# Fitting a Minibinder to a Bacterial DNA Methyltransferase

A surface built from helix and loop poses a mixed chemical problem. A binder has to cover its oily side chains while finding partners for the polar groups it takes away from water. Here that surface belonged to a bacterial methylated-DNA–protein-cysteine S-methyltransferase, a DNA repair enzyme.

Target sequence: MAAGFALFDTAIGRCGIGWSADGVVNAVRLPEESDEQTGAFIAHGAAESVPPETIQRVIDAVVALTDGTNLQDDLTWVVLDMNGLTDFQRAVYEVARRIPPGHTRTYGEVAHEIGLPGSARAVGRALGENPFPPVVPCHRVTAANGRTGGFSATGGVQTKMRLLAIEQAVLGLW

Starting 65-residue minibinder: RELVSIKDVTAKLKEVFGVDEIDIIAFPGELFFIFPHKGRTMVVLFLYEGDPNDPDTKADASKYQ

The predicted pose of the binder on its target:
Amino acid sequence: MAAGFALFDTAIGRCGIGWSADGVVNAVRLPEESDEQTGAFIAHGAAESVPPETIQRVIDAVVALTDGTNLQDDLTWVVLDMNGLTDFQRAVYEVARRIPPGHTRTYGEVAHEIGLPGSARAVGRALGENPFPPVVPCHRVTAANGRTGGFSATGGVQTKMRLLAIEQAVLGLW
Amino acid sequence: RELVSIKDVTAKLKEVFGVDEIDIIAFPGELFFIFPHKGRTMVVLFLYEGDPNDPDTKADASKYQ
Repeated sequence: MAAGFALFDTAIGRCGIGWSADGVVNAVRLPEESDEQTGAFIAHGAAESVPPETIQRVIDAVVALTDGTNLQDDLTWVVLDMNGLTDFQRAVYEVARRIPPGHTRTYGEVAHEIGLPGSARAVGRALGENPFPPVVPCHRVTAANGRTGGFSATGGVQTKMRLLAIEQAVLGLW
Repeated sequence: RELVSIKDVTAKLKEVFGVDEIDIIAFPGELFFIFPHKGRTMVVLFLYEGDPNDPDTKADASKYQ
């Protein structure tokens, strides 16, 4: 199959997904100001095209997660192209992927789990650079005190709060 | 219709979750209430119109239910 990208509608707005010629997801983008801007961030020189079946399954899962109709799918089955990422980024993203919908971990807890206690700030930076939200669920990693300053300004704080709020409301946690 | 004041939402969340402080972040039309509970960060979203700095401004939780 050819590399490509596509835009798709979700409950939180229009998202984008990109894939390599071997059908591996290489980018996911949350809503931008316009469809053109979202496409520009994920295209990587590829053309907009109809998603192959494997990519359409990822799209459907992201739609179901963001509208709360399937919070049992943690998206850990999605194959991500992690080429060009550092070992630190990969470790952070793999820990984040294990956090279930509606749950959170702190940056410090993630740092501890990857064996680098004291690296919480670097963990936050890696999550702000996340190429695959919400498949890598950076919105589920927050500061220790559960306060406003606990969401990094990187990566769209409003969108992260909206995603977590949806997950927690649908699960009936409040 | 579940229109309640921001101060009443804050008081109710403190009572229900047993928390002393709740952070409020406002974006156009969306209010987020953020607090810790049972080892996780809780985020509650309410819709509103008007001045988010006025504790009597009315809010509605219906958008994401």

All structures and outcomes below were computed, and none was tested experimentally. Each candidate carried two binder substitutions and was compared with the current lead, initially the starting design.

## 1. Phe32→His + Tyr64→Phe

This pair brought a large predicted loss. Phe32, on the binder's third strand, had rested against target Gln158, Met161 and Arg162, and loop residue Tyr64 against target Ile166. The candidate could not be placed reliably. Histidine may have been too polar beside methionine, though the missing tyrosine hydroxyl could also have mattered.

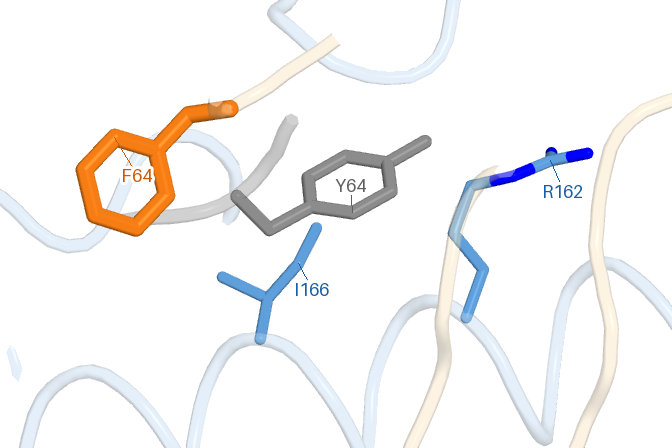
Tyr64→Phe overlaid on the earlier pose near target Arg162 and Ile166, with the old side chain gray, the new orange and target residues blue. In every panel, a dashed line is a polar contact in that particular model; the discussion ignores those that don't recur across predictions.

## 2. Phe27→Gln + Arg40→Thr

The candidate was far inferior by the score. Phe27, on the second strand, had covered target Gln158 and Met161, while Arg40, on the fourth, had hydrogen-bonded to target Gly102 and His103. No dependable pose emerged, perhaps because aromatic packing and polar reach were removed together.

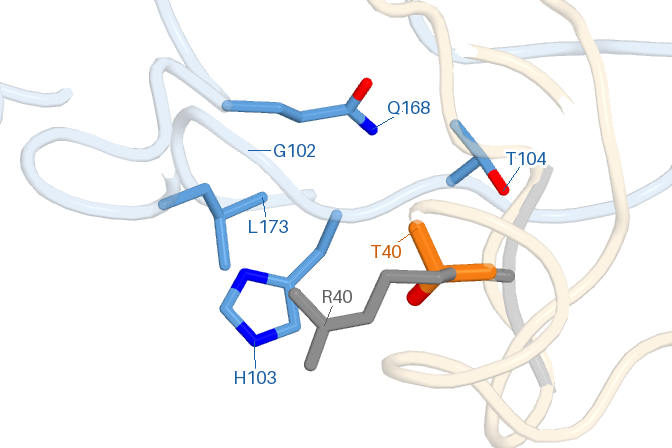
Arg40→Thr beside target Gly102, His103 and Leu173.

## 3. Glu30→Tyr + Ile34→Tyr

A large predicted loss followed. On the binder's third strand, Glu30 had formed a salt bridge with target Arg162, and Ile34 had met target Arg147 and Met161. The new placement was uncertain, leaving lost charge and added bulk as plausible causes.

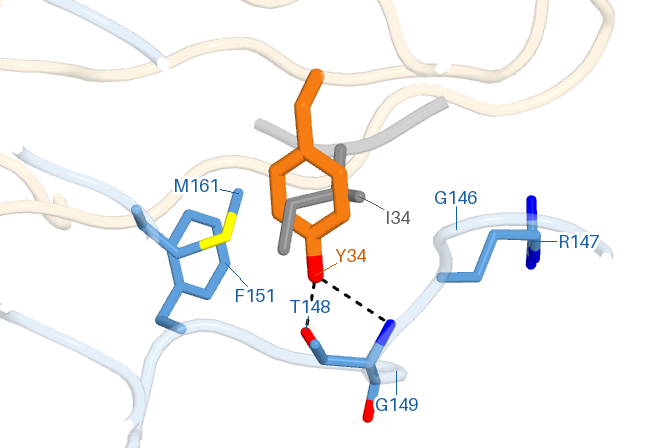
Ile34→Tyr among target Gly146, Arg147, Thr148 and Met161.

## 4. Glu30→Gly + Phe32→Val

By the score, this version was far inferior. Both original side chains had engaged the target helix at Gln158 and Arg162. Glycine cannot form a salt bridge and valine covers less than phenylalanine, which may explain why no convincing complex was predicted.

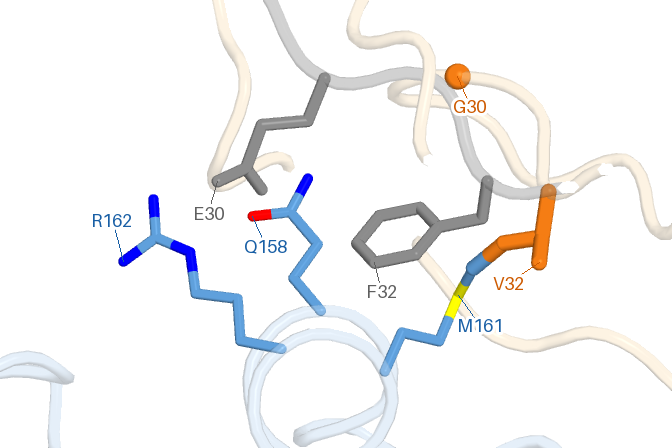
Glu30→Gly + Phe32→Val facing target Gln158, Met161 and Arg162.

## 5. Phe35→Val + Arg40→Gln

This candidate was superior by the score and became the current lead. Gln40 stayed against target His103 but traded arginine's hydrogen bonds for one to the target's Thr104 backbone. Position 35 only grazed target Gly146 before and after. Binder Ile34 and Pro36 gained packing on that loop, while binder Glu21 lost its salt bridge. Either substitution could have been responsible.

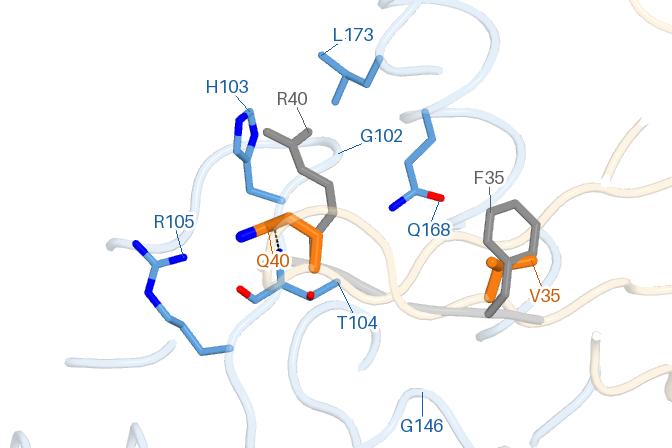
Phe35→Val + Arg40→Gln with target His103, Thr104 and Gly146.

## 6. Val43→Met + Leu45→Phe

The result was a large predicted loss. On the fourth strand, Val43 had nestled against target Met161, Leu164 and Ala165, while Leu45 only skimmed that helix. Two larger side chains may have crowded this face, but the pose was too uncertain to tell.

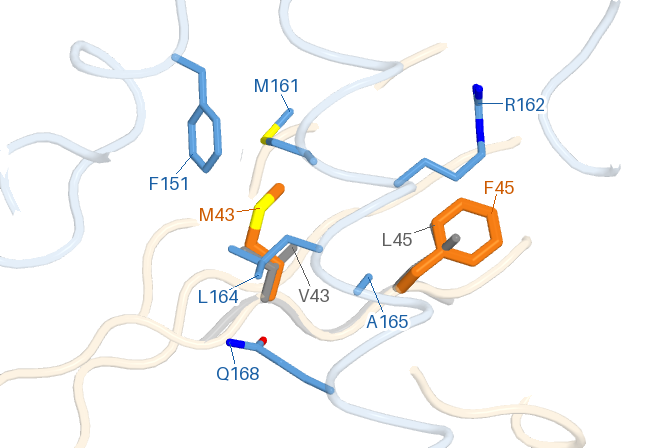
Val43→Met + Leu45→Phe overlaid on the earlier pose near target Met161, Leu164 and Ala165.

## 7. Gln40→Arg + Met42→Arg

The score was essentially unchanged, so the current lead stayed. Arg40 formed a salt bridge with target Glu109 but approached the like-charged target Arg105. Arg42 exchanged methionine's packing on target Leu173 and Trp174 for a hydrogen bond to the Gln168 backbone. The binder shifted, and these trades may have cancelled out.

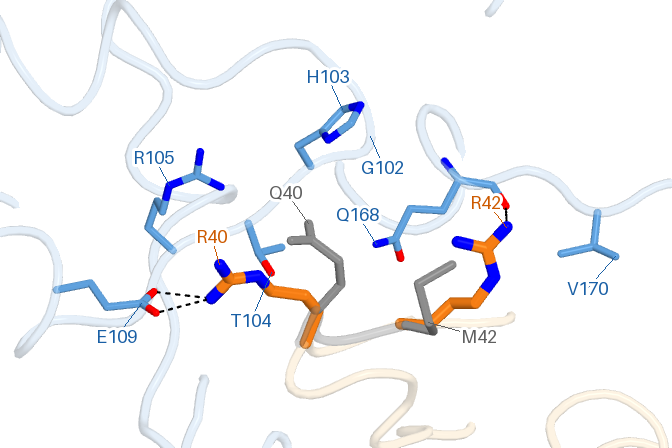
Gln40→Arg + Met42→Arg near target Arg105, Glu109 and Gln168.

## 8. Val43→Phe + Lys63→Tyr

These substitutions gave a predicted loss. Phe43 kept valine's contacts and also reached target Gly149 and Phe151. Loop residue Tyr63 merely brushed the target, where lysine had made no lasting contact. The pose shifted, possibly to accommodate the ring at 43, but the contacts alone did not explain the loss.

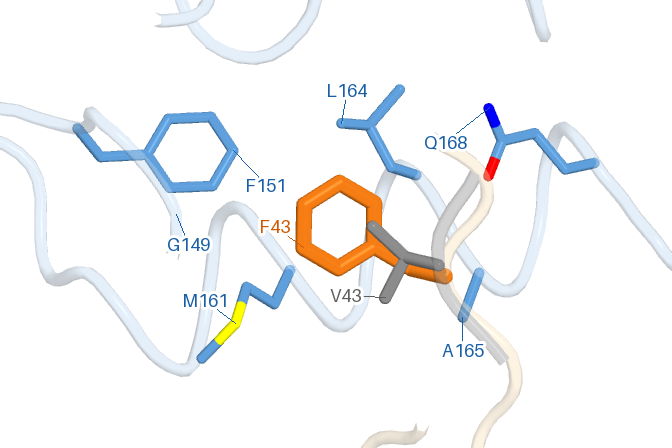
Val43→Phe among target Gly149, Phe151, Met161 and Leu164.

## 9. Glu2→Lys + Val44→Gln

A predicted gain made this the current lead. Val44, on the fourth strand, had leaned on target Trp174, whereas glutamine hydrogen-bonded to the target backbone at Gln168 and Val170. An amide plausibly suited the exposed backbone there. Lys2 only brushed target Trp174, which gained binder Lys12 and Ala61 as neighbours and lost binder Val16 and Phe17. The two substitutions' effects could not be separated.

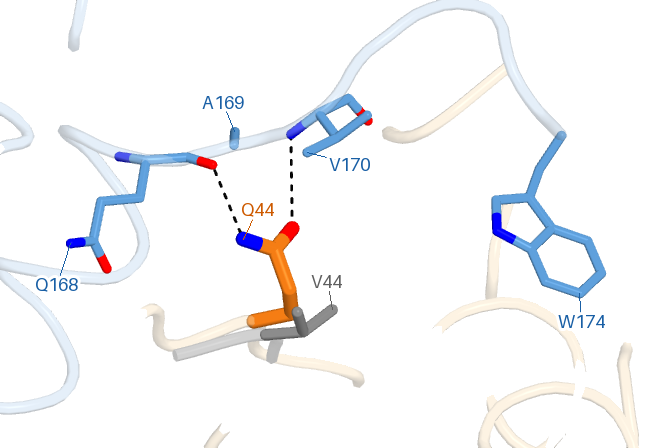
Val44→Gln beside target Gln168, Val170 and Trp174.

## 10. Gln40→Arg + Ala61→Val

This candidate scored about level and was not kept. Arg40 again sat between target Glu109 and Arg105, where attraction and repulsion may have offset each other. The hydrogen bonds from binder positions 40 and 41 to target Thr104 disappeared. Loop residue Val61 touched target Trp174, as alanine had.

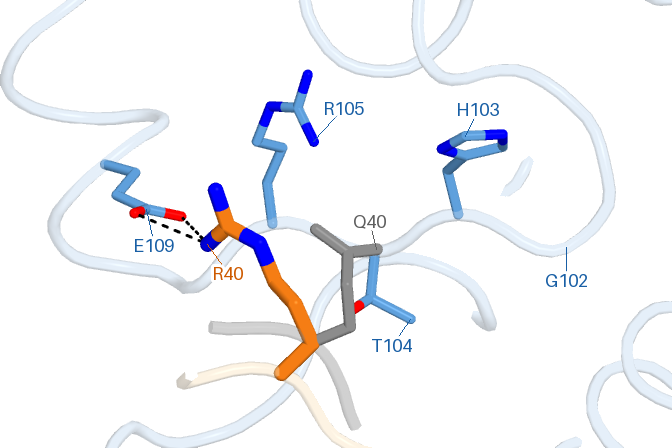
Gln40→Arg near target Thr104, Arg105 and Glu109.

## 11. Val4→Tyr + Phe32→Val

The pair proved inferior by the score. Tyr4, on the first strand, preserved contact with target Trp174. Val32 still met target Met161 but no longer reached Gln158 or Arg162, suggesting that a broad ring covered this helix better.

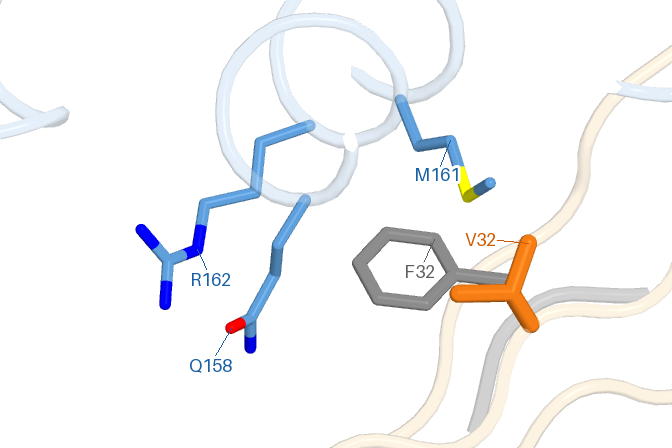
Phe32→Val opposite target Gln158, Met161 and Arg162.

## 12. Gln44→Val + Gln65→Arg

Here the outcome was a predicted loss. Valine could not make glutamine's hydrogen bonds to the target backbone at Gln168 and Val170. At the binder's C-terminus, Arg65 lost the contact that glutamine had made with target Trp174. Both changes may have contributed.

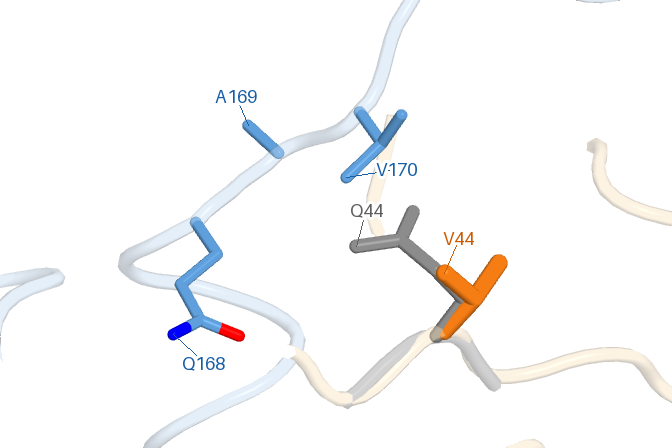
Gln44→Val alongside target Gln168, Ala169 and Val170.

## 13. Lys12→Arg + Ala61→Val

Superior by the score, this candidate became the current lead. Arg12, on the binder's helix, retained lysine's packing against target Trp174 and added a hydrogen bond to the target's Leu173 backbone. Val61 kept alanine's contact with the same tryptophan. The new bond offered a likely explanation, although Arg12 was never tested alone.

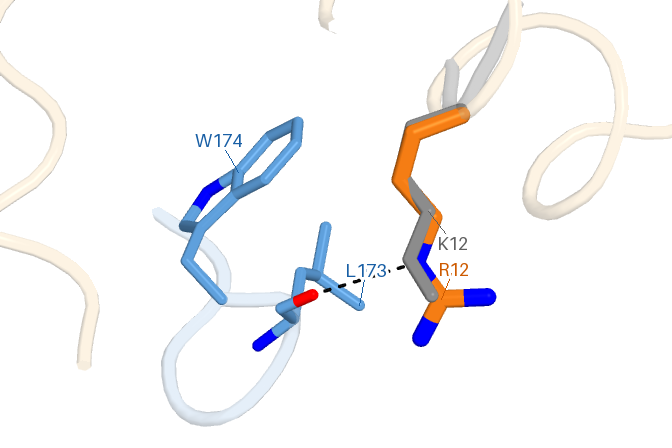
Lys12→Arg next to target Leu173 and Trp174.

## 14. Glu30→Asp + Gln44→Asn

Shortening both side chains produced a predicted loss. Asp30 kept the hydrogen bond to target Gln158 and the salt bridge to target Arg162, but stopped packing against the latter. Asn44 lost the bond to the target's Gln168 backbone. With the functional groups unchanged, reach probably mattered.

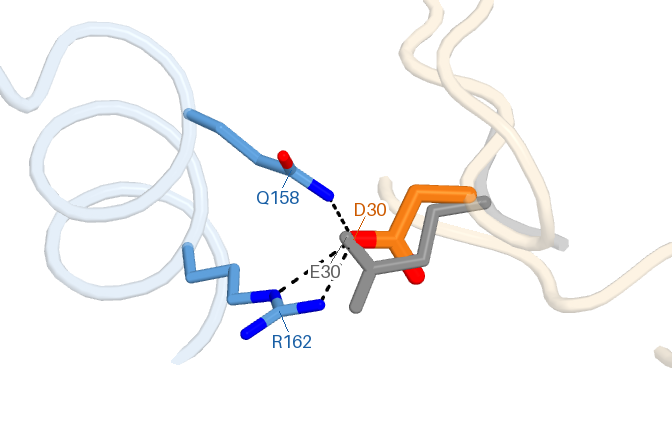
Glu30→Asp with target Gln158 and Arg162.

## 15. Gln40→Ser + Gln44→His

This combination was far inferior by the score. Ser40 left target His103 and Thr104 for a backbone hydrogen bond with target Gln168. His44 lay against target Arg162 instead of bonding to Gln168. Such different partners suggested that the binder's fourth strand had slipped along the site.

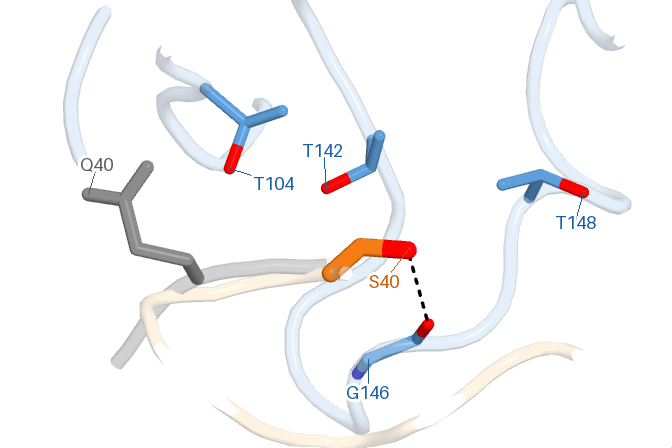
Gln40→Ser near target Thr104, Thr142 and Gly146, with the old binder overlaid on the new pose.

## 16. Val43→Ala + Phe46→Val

Trimming these fourth-strand residues led to a predicted loss. Ala43 still met target Leu164 and Ala165 but fell short of Phe151. Val46 lost phenylalanine's contact with target Trp174. Thinner hydrophobic packing at either site could account for the result.

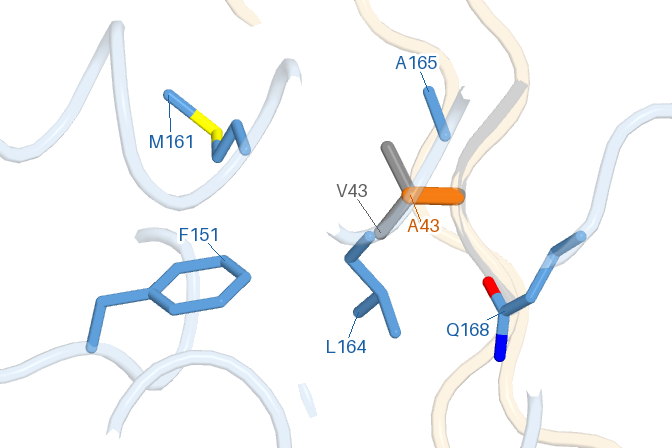
Val43→Ala among target Phe151, Leu164 and Ala165.

## 17. Arg12→Met + Gln40→Ser

The predicted loss was large. Met12 remained against target Trp174 but could not donate arginine's hydrogen bond to the Leu173 backbone. Ser40 only grazed target Thr104, giving up glutamine's bond there and its packing on target His103. Binder Tyr64 also lost its backbone bond to target Gly172, so several polar anchors apparently loosened together.

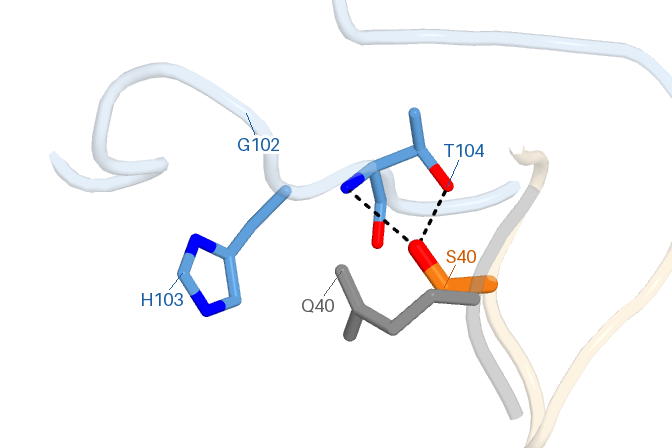
Gln40→Ser beside target Gly102, His103 and Thr104.

## 18. Phe27→Tyr + Thr41→His

The score barely moved, and the current lead was retained. Tyr27 kept contact with target Gln158 but lost Met161. His41 gave up threonine's hydrogen bonds to target Thr104, Thr142 and Gln168, settling against target Asn145 and Gly146. The new packing may have compensated.

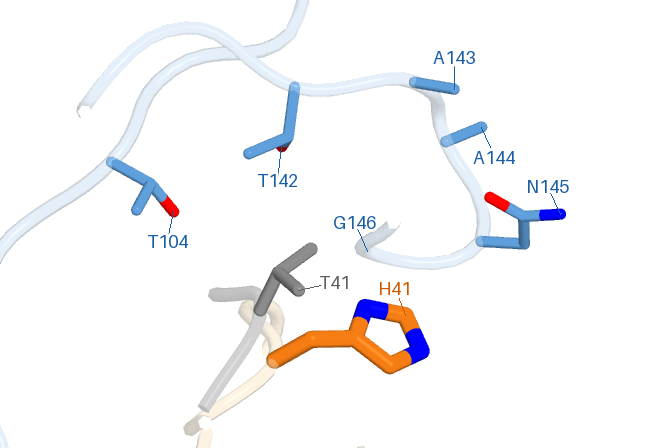
Thr41→His near target Thr104, Thr142, Asn145 and Gly146.

## 19. Lys2→Phe + Ile34→Leu

This candidate came out inferior by the score. Phe2 lay against target Trp174 as lysine had, but binder Gln65 lost its contact there. Leu34 only skimmed target Gly146, where isoleucine had packed, and binder Thr41 let go of target Thr142. Either substitution may have disturbed its neighbours.

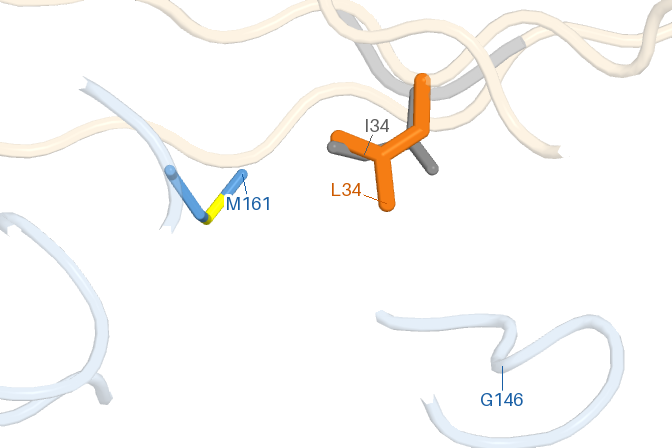
Ile34→Leu beside target Gly146 and Met161.

## What this target wants from a binder

Candidate 13 was the best overall, far superior to the start by the score and with a confidently predicted interface. It carried Glu2→Lys + Lys12→Arg + Phe35→Val + Arg40→Gln + Val44→Gln + Ala61→Val.

Final sequence: RKLVSIKDVTARLKEVFGVDEIDIIAFPGELFFIVPHKGQTMVQLFLYEGDPNDPDTKADVSKYQ

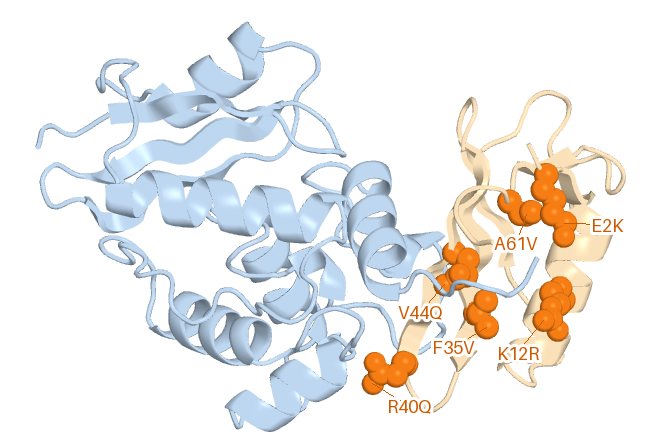
The final complex, with the target pale blue, the binder pale orange and side chains that differ from the start as orange spheres.

Because substitutions came in pairs, preferences at single positions remain inferences. The predictions favored hydrophobic cover for the target helix around Met161, supplied by binder Ile25, Phe27, Phe32 and a medium-sized Val43, with binder Glu30 pairing with target Arg162. A second cluster, including binder Val4, Val9, Phe46 and Val61, surrounded target Trp174.

They also favored polar side chains long enough to reach the target's backbone: binder Arg12 to target Leu173, Gln40 to target Thr104 and Gln44 to target Gln168. Arginine at 40, tyrosine at 27 and histidine at 41 appeared tolerable. The changes to avoid, by these predictions, were shortening those polar anchors, replacing binder Glu30, Phe32 or Ile34, and making position 43 larger or smaller than valine.